Student: A phenylalanine sits in a loop of this target, a putative sensory transduction regulator from Paracoccus homiensis. How does the starting binder, a nanobody, meet it?

The target sequence is: MRSIVASLCLASLTAFGAAAQVPGDADVIEILMQERGFAVQRSIDQFGDPQIRSQIDGTRFSIYFYECAPGPCGSIQFVALFDGQPPPDPRRLNSWNRDFRFAKTYADRSGDVVVEMDVSLTDDGIGRNNFYDILDRWRVTLAEFRRYHNR

The starting binder is: QVQLVESGGGSVQAGGSLRLSCAASGSISSIKAMAWFRQAPGKGREGVAVIRSKTYYDDAVKGRFTISQDNAKNTLYLQMNSLKPEDTAMYYCAAYVLVGSKRYRPTDDPTLYWGQGTQVTVSS

Tutor: Every structure and binding effect we discuss is a computational prediction, not a measurement. Numbering runs sequentially along each chain, without an antibody scheme. That phenylalanine is target F47, and binder Y96, K102 and P110, all in CDR3, lie against it. In CDR2, binder V50 and Y56 rest on target I44, and binder D59 hydrogen-bonds to the backbone of target R42. Salt bridges join binder R52 to target D49, binder K54 to target D25 and D27, and binder K102 to target D45 and D49. Each round edits the best binder so far, which we call the parent sequence.

Student: The first edit is Y57V in CDR2, where the tyrosine only grazes target R42 and I44. In the model, does it tighten or loosen the complex?

Tutor: It loosens the modelled complex, so Y57 stays. The variant has no reliable placement on the target. Such light contacts hardly explain that, though the ring may support the shape of CDR2.

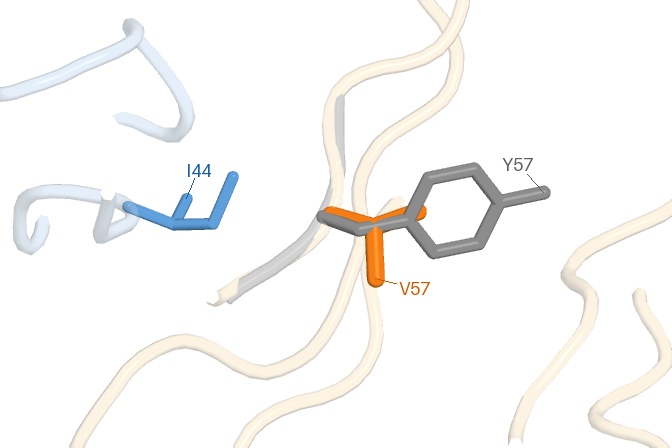
Binder edit Y57V near target I44, with the old side chain gray, the new one orange and the target's residues blue. These views use one predicted model apiece and draw its polar contacts as dashes; the text counts only contacts that most of the models share.

Student: Suppose K32N is present, replacing a CDR1 lysine that has no lasting contact with the target. Does the binder become a poorer one?

Tutor: No, it is predicted to be a better one, and K32N joins the parent sequence. The asparagine makes no lasting contact either, but binder R52 gains a hydrogen bond to the backbone of target F47, and binder R103 settles against target E67. The benefit is probably indirect.

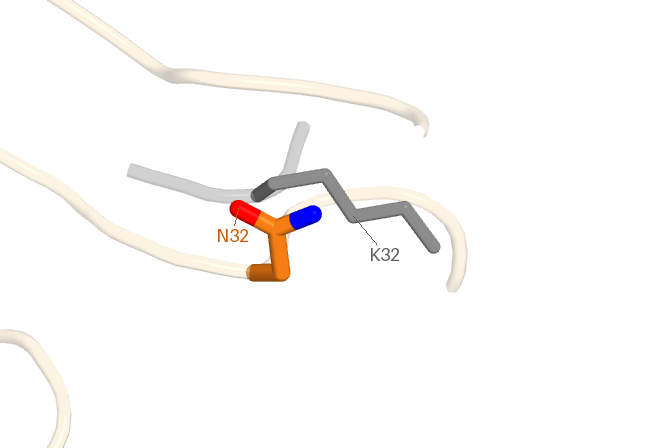
Binder edit K32N, with no target residue close enough to draw.

Student: Binder D58 in CDR2 brushes target R42, S43 and I44. What is the expected outcome of D58G relative to the parent sequence?

Tutor: Binding is predicted to be severely impaired, and D58 stays. No dependable pose emerges. Glycine frees the backbone, so it may unsettle the stretch that presents binder D59 to the target.

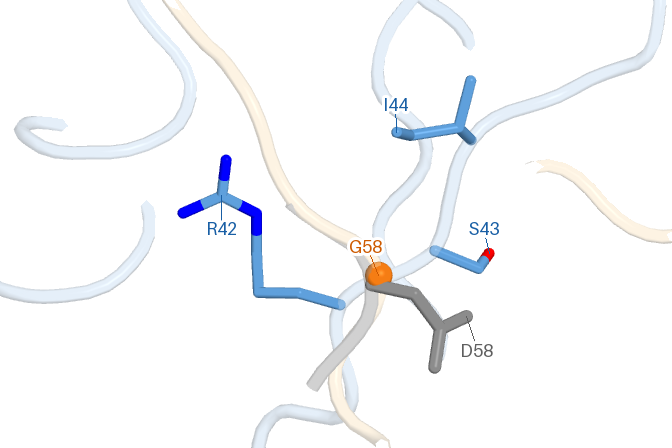
Binder edit D58G, with the variant laid onto the earlier design's pose beside target R42, S43 and I44.

Student: Binder R103 in CDR3 lies against target E67 and forms a salt bridge with it. Is R103M deleterious to binding?

Tutor: Yes, it is predicted to be deleterious, so R103 is kept. Methionine finds no stable partner on the target. It is long but uncharged, which suggests that the arginine's charge matters beside this acidic surface.

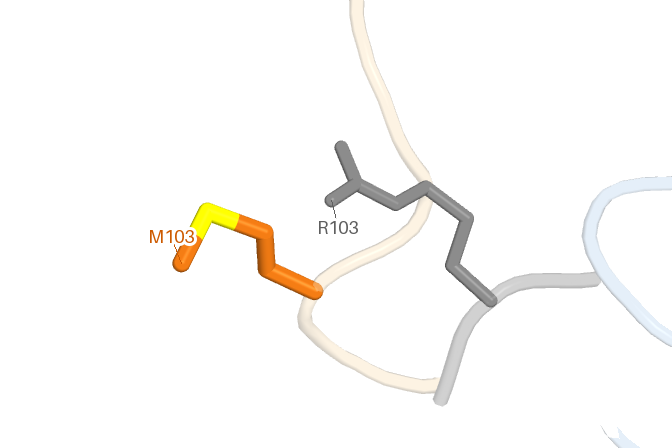
Binder edit R103M, with the old binder laid onto the new pose and no target residue close enough to draw.

Student: Binder S53 in CDR2 rests on target G71 and hydrogen-bonds to its backbone. Does S53R tighten or loosen the modelled complex?

Tutor: It loosens the modelled complex greatly and is dropped. The variant cannot be placed with confidence. A long, charged arginine probably does not fit where a small residue approaches the target loop so closely.

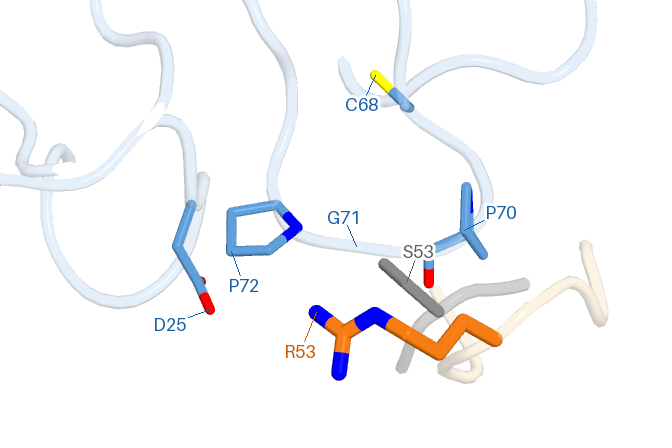
Binder edit S53R among target D25, C68, P70, G71 and P72.

Student: Suppose the same serine becomes alanine instead, S53A. Is this a poorer binder?

Tutor: No, it is predicted to be about as good as before, and the parent sequence keeps serine. Alanine loses the hydrogen bond and only skims target G71. Together, these edits suggest that small size matters more here than the hydroxyl.

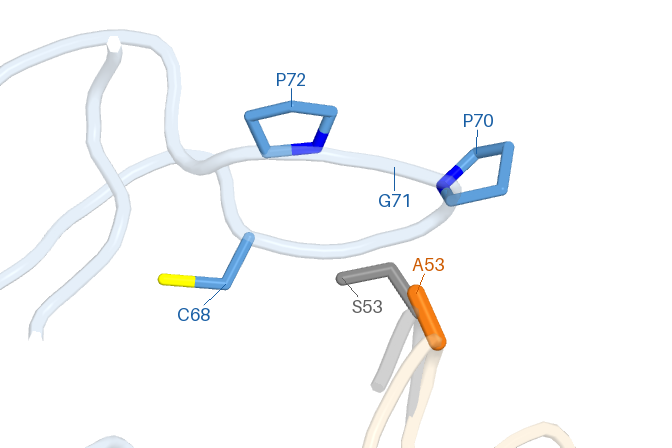
Binder edit S53A beside target C68, P70, G71 and P72.

Student: Binder L112 in CDR3 lightly touches target Q46. How is L112I expected to compare with the parent sequence?

Tutor: Binding is expected to improve, and L112I is carried forward. Isoleucine sits against target F47. Binder R52 and S53 gain hydrogen bonds to the backbones of target G48 and C68, respectively, and binder K102 replaces R103 in leaning on target E67. Branching nearer the backbone may give this hydrophobic side chain a better fit to the ring.

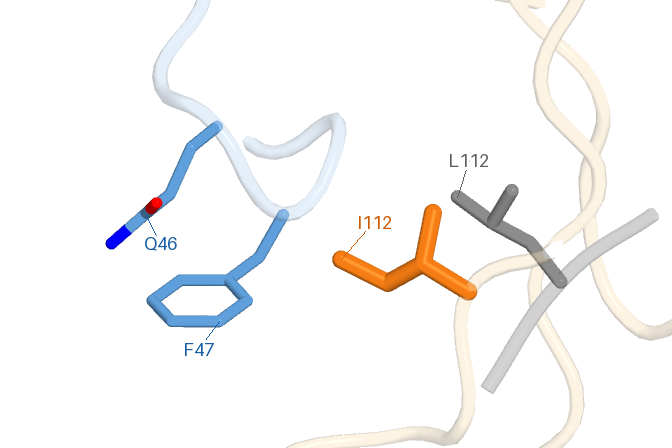
Binder edit L112I beside target Q46 and F47.

Student: Binder D59 in CDR2 lies against target R42, bonding to its backbone through both main chain and side chain, but it is also near the like charge of target E30. Is D59I deleterious?

Tutor: Yes, strongly so in the prediction, and D59 stays. Isoleucine touches target Q41 and R42 and keeps the main-chain bond, but its side chain cannot hydrogen-bond. Binder S53 also loses its bond to target C68, and binder K102 leaves target E67 and A69. The aspartate's hydrogen bond seems to outweigh any repulsion.

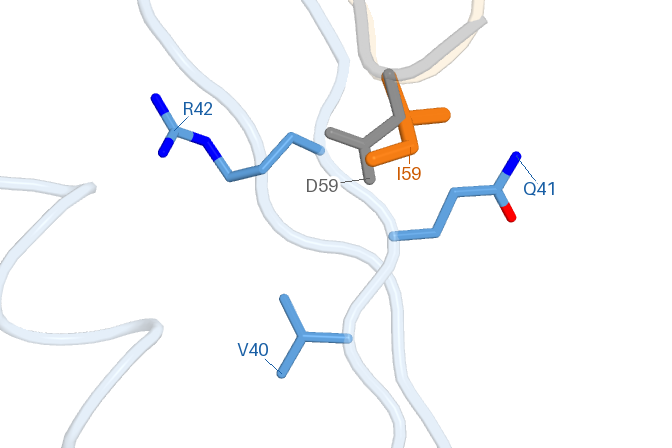
Binder edit D59I beside target V40, Q41 and R42.

Student: R105K changes a CDR3 arginine with no regular target contact. Does the modelled complex tighten or loosen?

Tutor: Neither; it is essentially unchanged in the model, and R105 remains. Lysine keeps the charge and likewise has no regular contact.

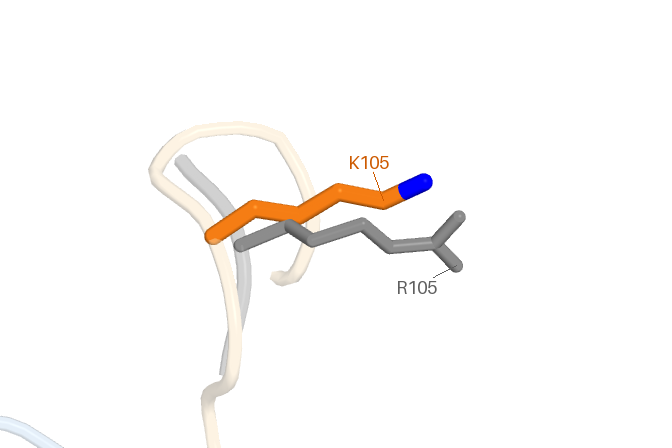
Binder edit R105K, with no target residue near enough to show.

Student: Binder Y56 in CDR2 lies on target I44 and P50. Suppose Y56R is present. Does that make a poorer binder?

Tutor: Yes, a far poorer one by prediction, so Y56 stays. The binder adopts a different pose, with the arginine touching target D123 and bonding to its backbone. The hydrophobic patch of target I44 and P50 probably suits a ring much better than a charge.

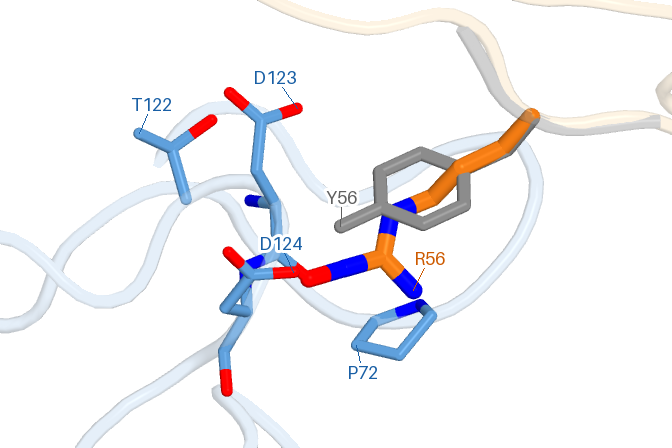
Binder edit Y56R, with the old binder laid onto the new pose near target P72, T122, D123 and D124.

Student: D59R returns to the aspartate that grips the backbone of target R42. What outcome is expected relative to the parent sequence?

Tutor: Binding is expected to be much impaired, and the edit is discarded. There is no trustworthy pose to inspect. Neither arginine nor isoleucine can accept a side-chain hydrogen bond as aspartate does, which may account for both results.

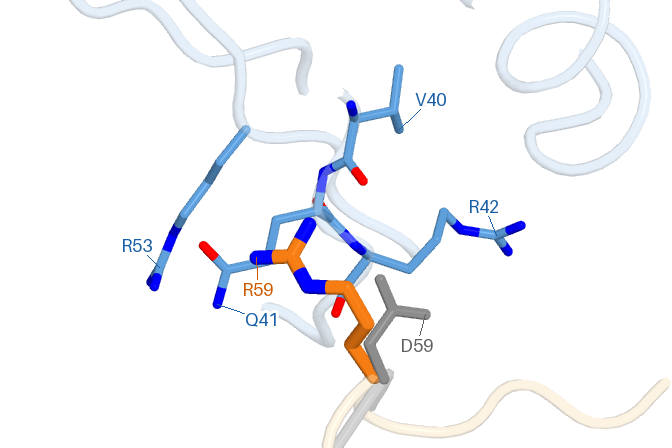
Binder edit D59R, with the variant laid onto the earlier design's pose near target V40, Q41, R42 and R53.

Student: Binder Y96 in CDR3 presses on target F47 and G48 and hydrogen-bonds to the backbones of target Q46 and G48. Is Y96I deleterious?

Tutor: No, it is predicted to be advantageous, and it enters the parent sequence. Isoleucine only grazes target F47 and G48, without the hydrogen bonds. Binder S53 also loses its bond to target C68, and binder K102 its contact with target A69. The contacts do not explain this gain.

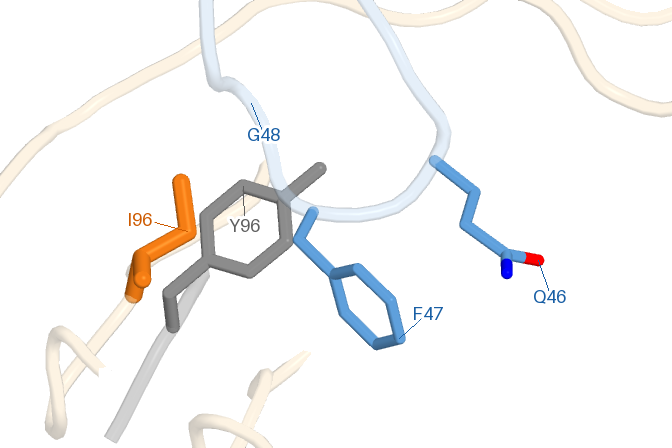
Binder edit Y96I beside target Q46, F47 and G48.

Student: G100Y replaces a CDR3 glycine that has no persistent target contact. In the model, is the complex tighter or looser?

Tutor: The modelled complex is looser, so G100 is kept. Tyrosine finds no persistent contact either. Perhaps the loop needs a backbone shape that glycine adopts more easily.

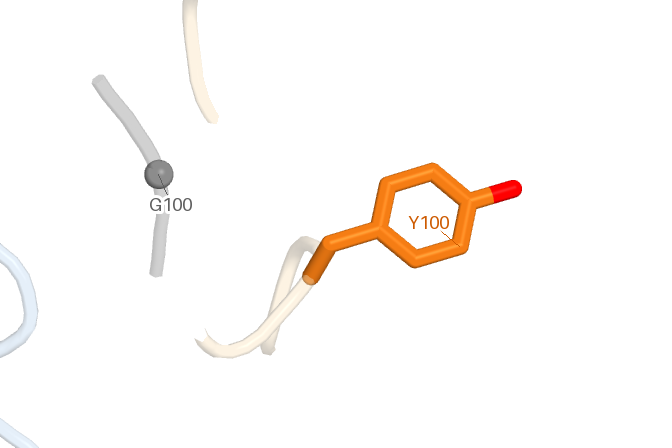
Binder edit G100Y, with the old binder laid onto the new pose and no target residue near enough to show.

Student: Suppose D58N is present, at the CDR2 aspartate that brushes target R42, S43 and I44. Is the binder poorer?

Tutor: Yes, it is predicted to be poorer, and D58 stays. Asparagine brushes the same residues, so the contacts give no reason. Both it and glycine remove the charge, and glycine costs more, suggesting that charge and side-chain shape each contribute.

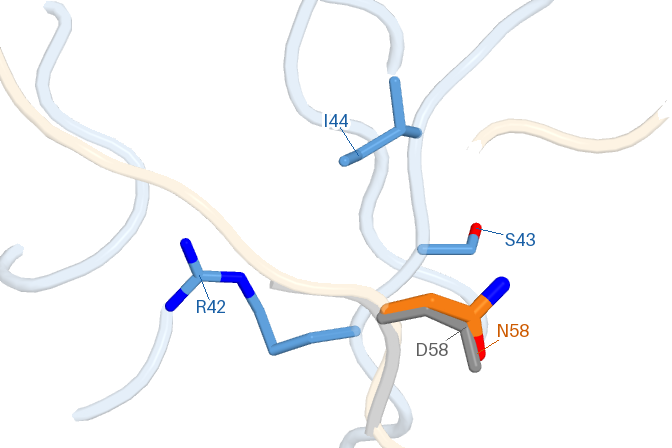
Binder edit D58N beside target R42, S43 and I44.

Student: Binder S101 in CDR3 has no settled contact with the target. What is expected of S101G relative to the parent sequence?

Tutor: Predicted binding is comparable, and serine remains. Glycine just reaches target A69, apparently too lightly to matter.

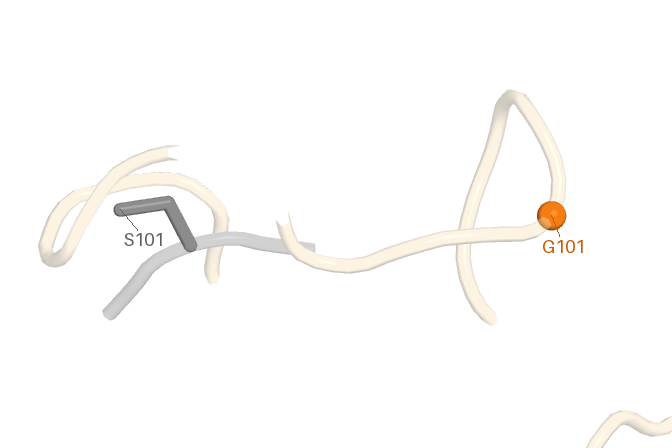
Binder edit S101G, with the old binder laid onto the new pose near target A69.

Student: Binder V99, in the same loop, also lacks a stable target contact. Is V99T deleterious?

Tutor: No, it is computed to be neutral, and it is not carried forward. The similarly shaped threonine makes no stable contact either. Binder R103 gains a salt bridge with target D49, without evident benefit.

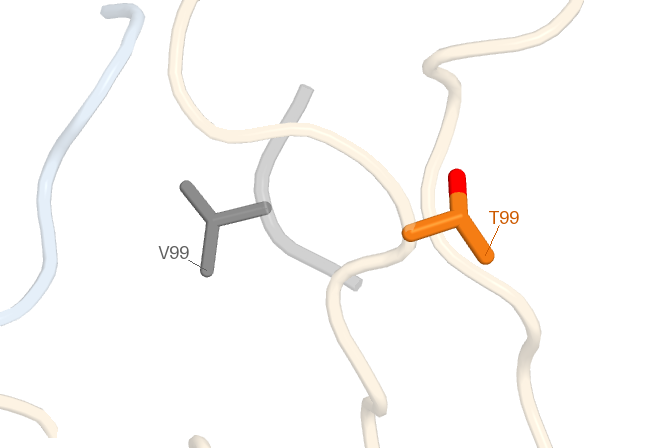
Binder edit V99T, with the old binder laid onto the new pose and no target residue close enough to draw.

Student: Binder K102 in CDR3 now rests on target F47 and Y66. Does K102R tighten or loosen the modelled complex?

Tutor: Neither; the modelled complex holds about as well, and K102 stays. Arginine instead lies against target E67 and forms a salt bridge with it, while binder R103 pairs with target D49. The new charge pairs may simply offset the lost contact with the rings.

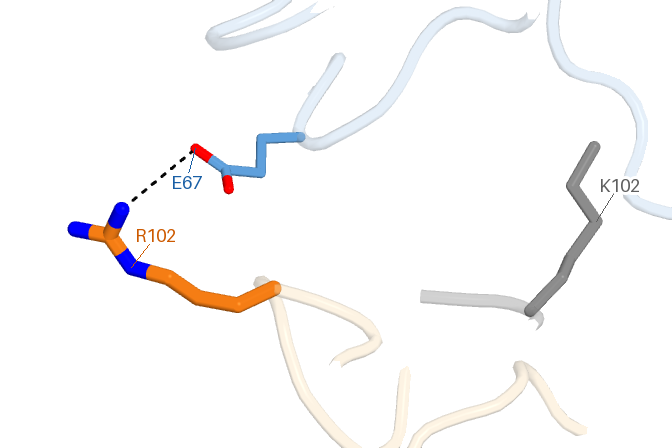
Binder edit K102R, with the old binder laid onto the new pose beside target E67.

Student: Which design is best overall?

Tutor: The one carrying K32N, Y96I and L112I. It is predicted to bind far better than the start, and its interface is modelled with confidence.

Its sequence is: QVQLVESGGGSVQAGGSLRLSCAASGSISSINAMAWFRQAPGKGREGVAVIRSKTYYDDAVKGRFTISQDNAKNTLYLQMNSLKPEDTAMYYCAAIVLVGSKRYRPTDDPTIYWGQGTQVTVSS

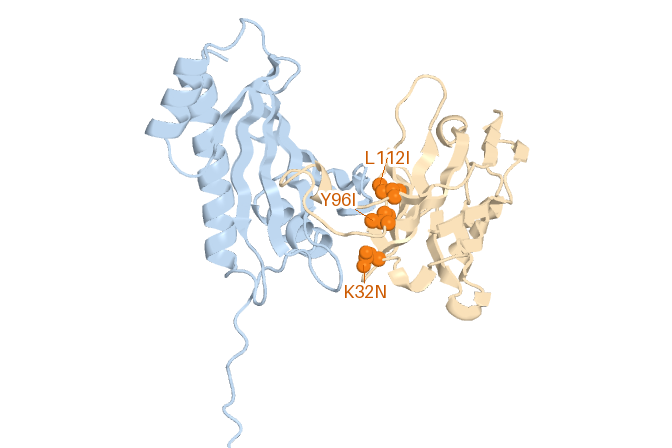
The whole final complex, with the target pale blue, the binder pale orange and the side chains that differ from the start as orange spheres.

Student: What does this target want from a binder?

Tutor: The predictions favor surrounding target F47 with binder K102, D109, P110 and I112, with isoleucine preferred to leucine at 112 and to tyrosine at nearby 96. They favor arginine over methionine at binder 103, which ends up against target Y66, and asparagine over lysine at binder 32.

In CDR2, they favor an aromatic Y56 on target P50, a small residue at 53 beside target G71, and D59 bonded to the backbone of target R42, with binder Y57 and D58 left intact. Binder R52 and K54 supply positive charge to target D49, D25 and D27, though no edit tests them. The predictions argue against arginine at binder 53, 56 or 59, against giving up either aspartate at 58 or 59, and against a bulky ring in place of G100.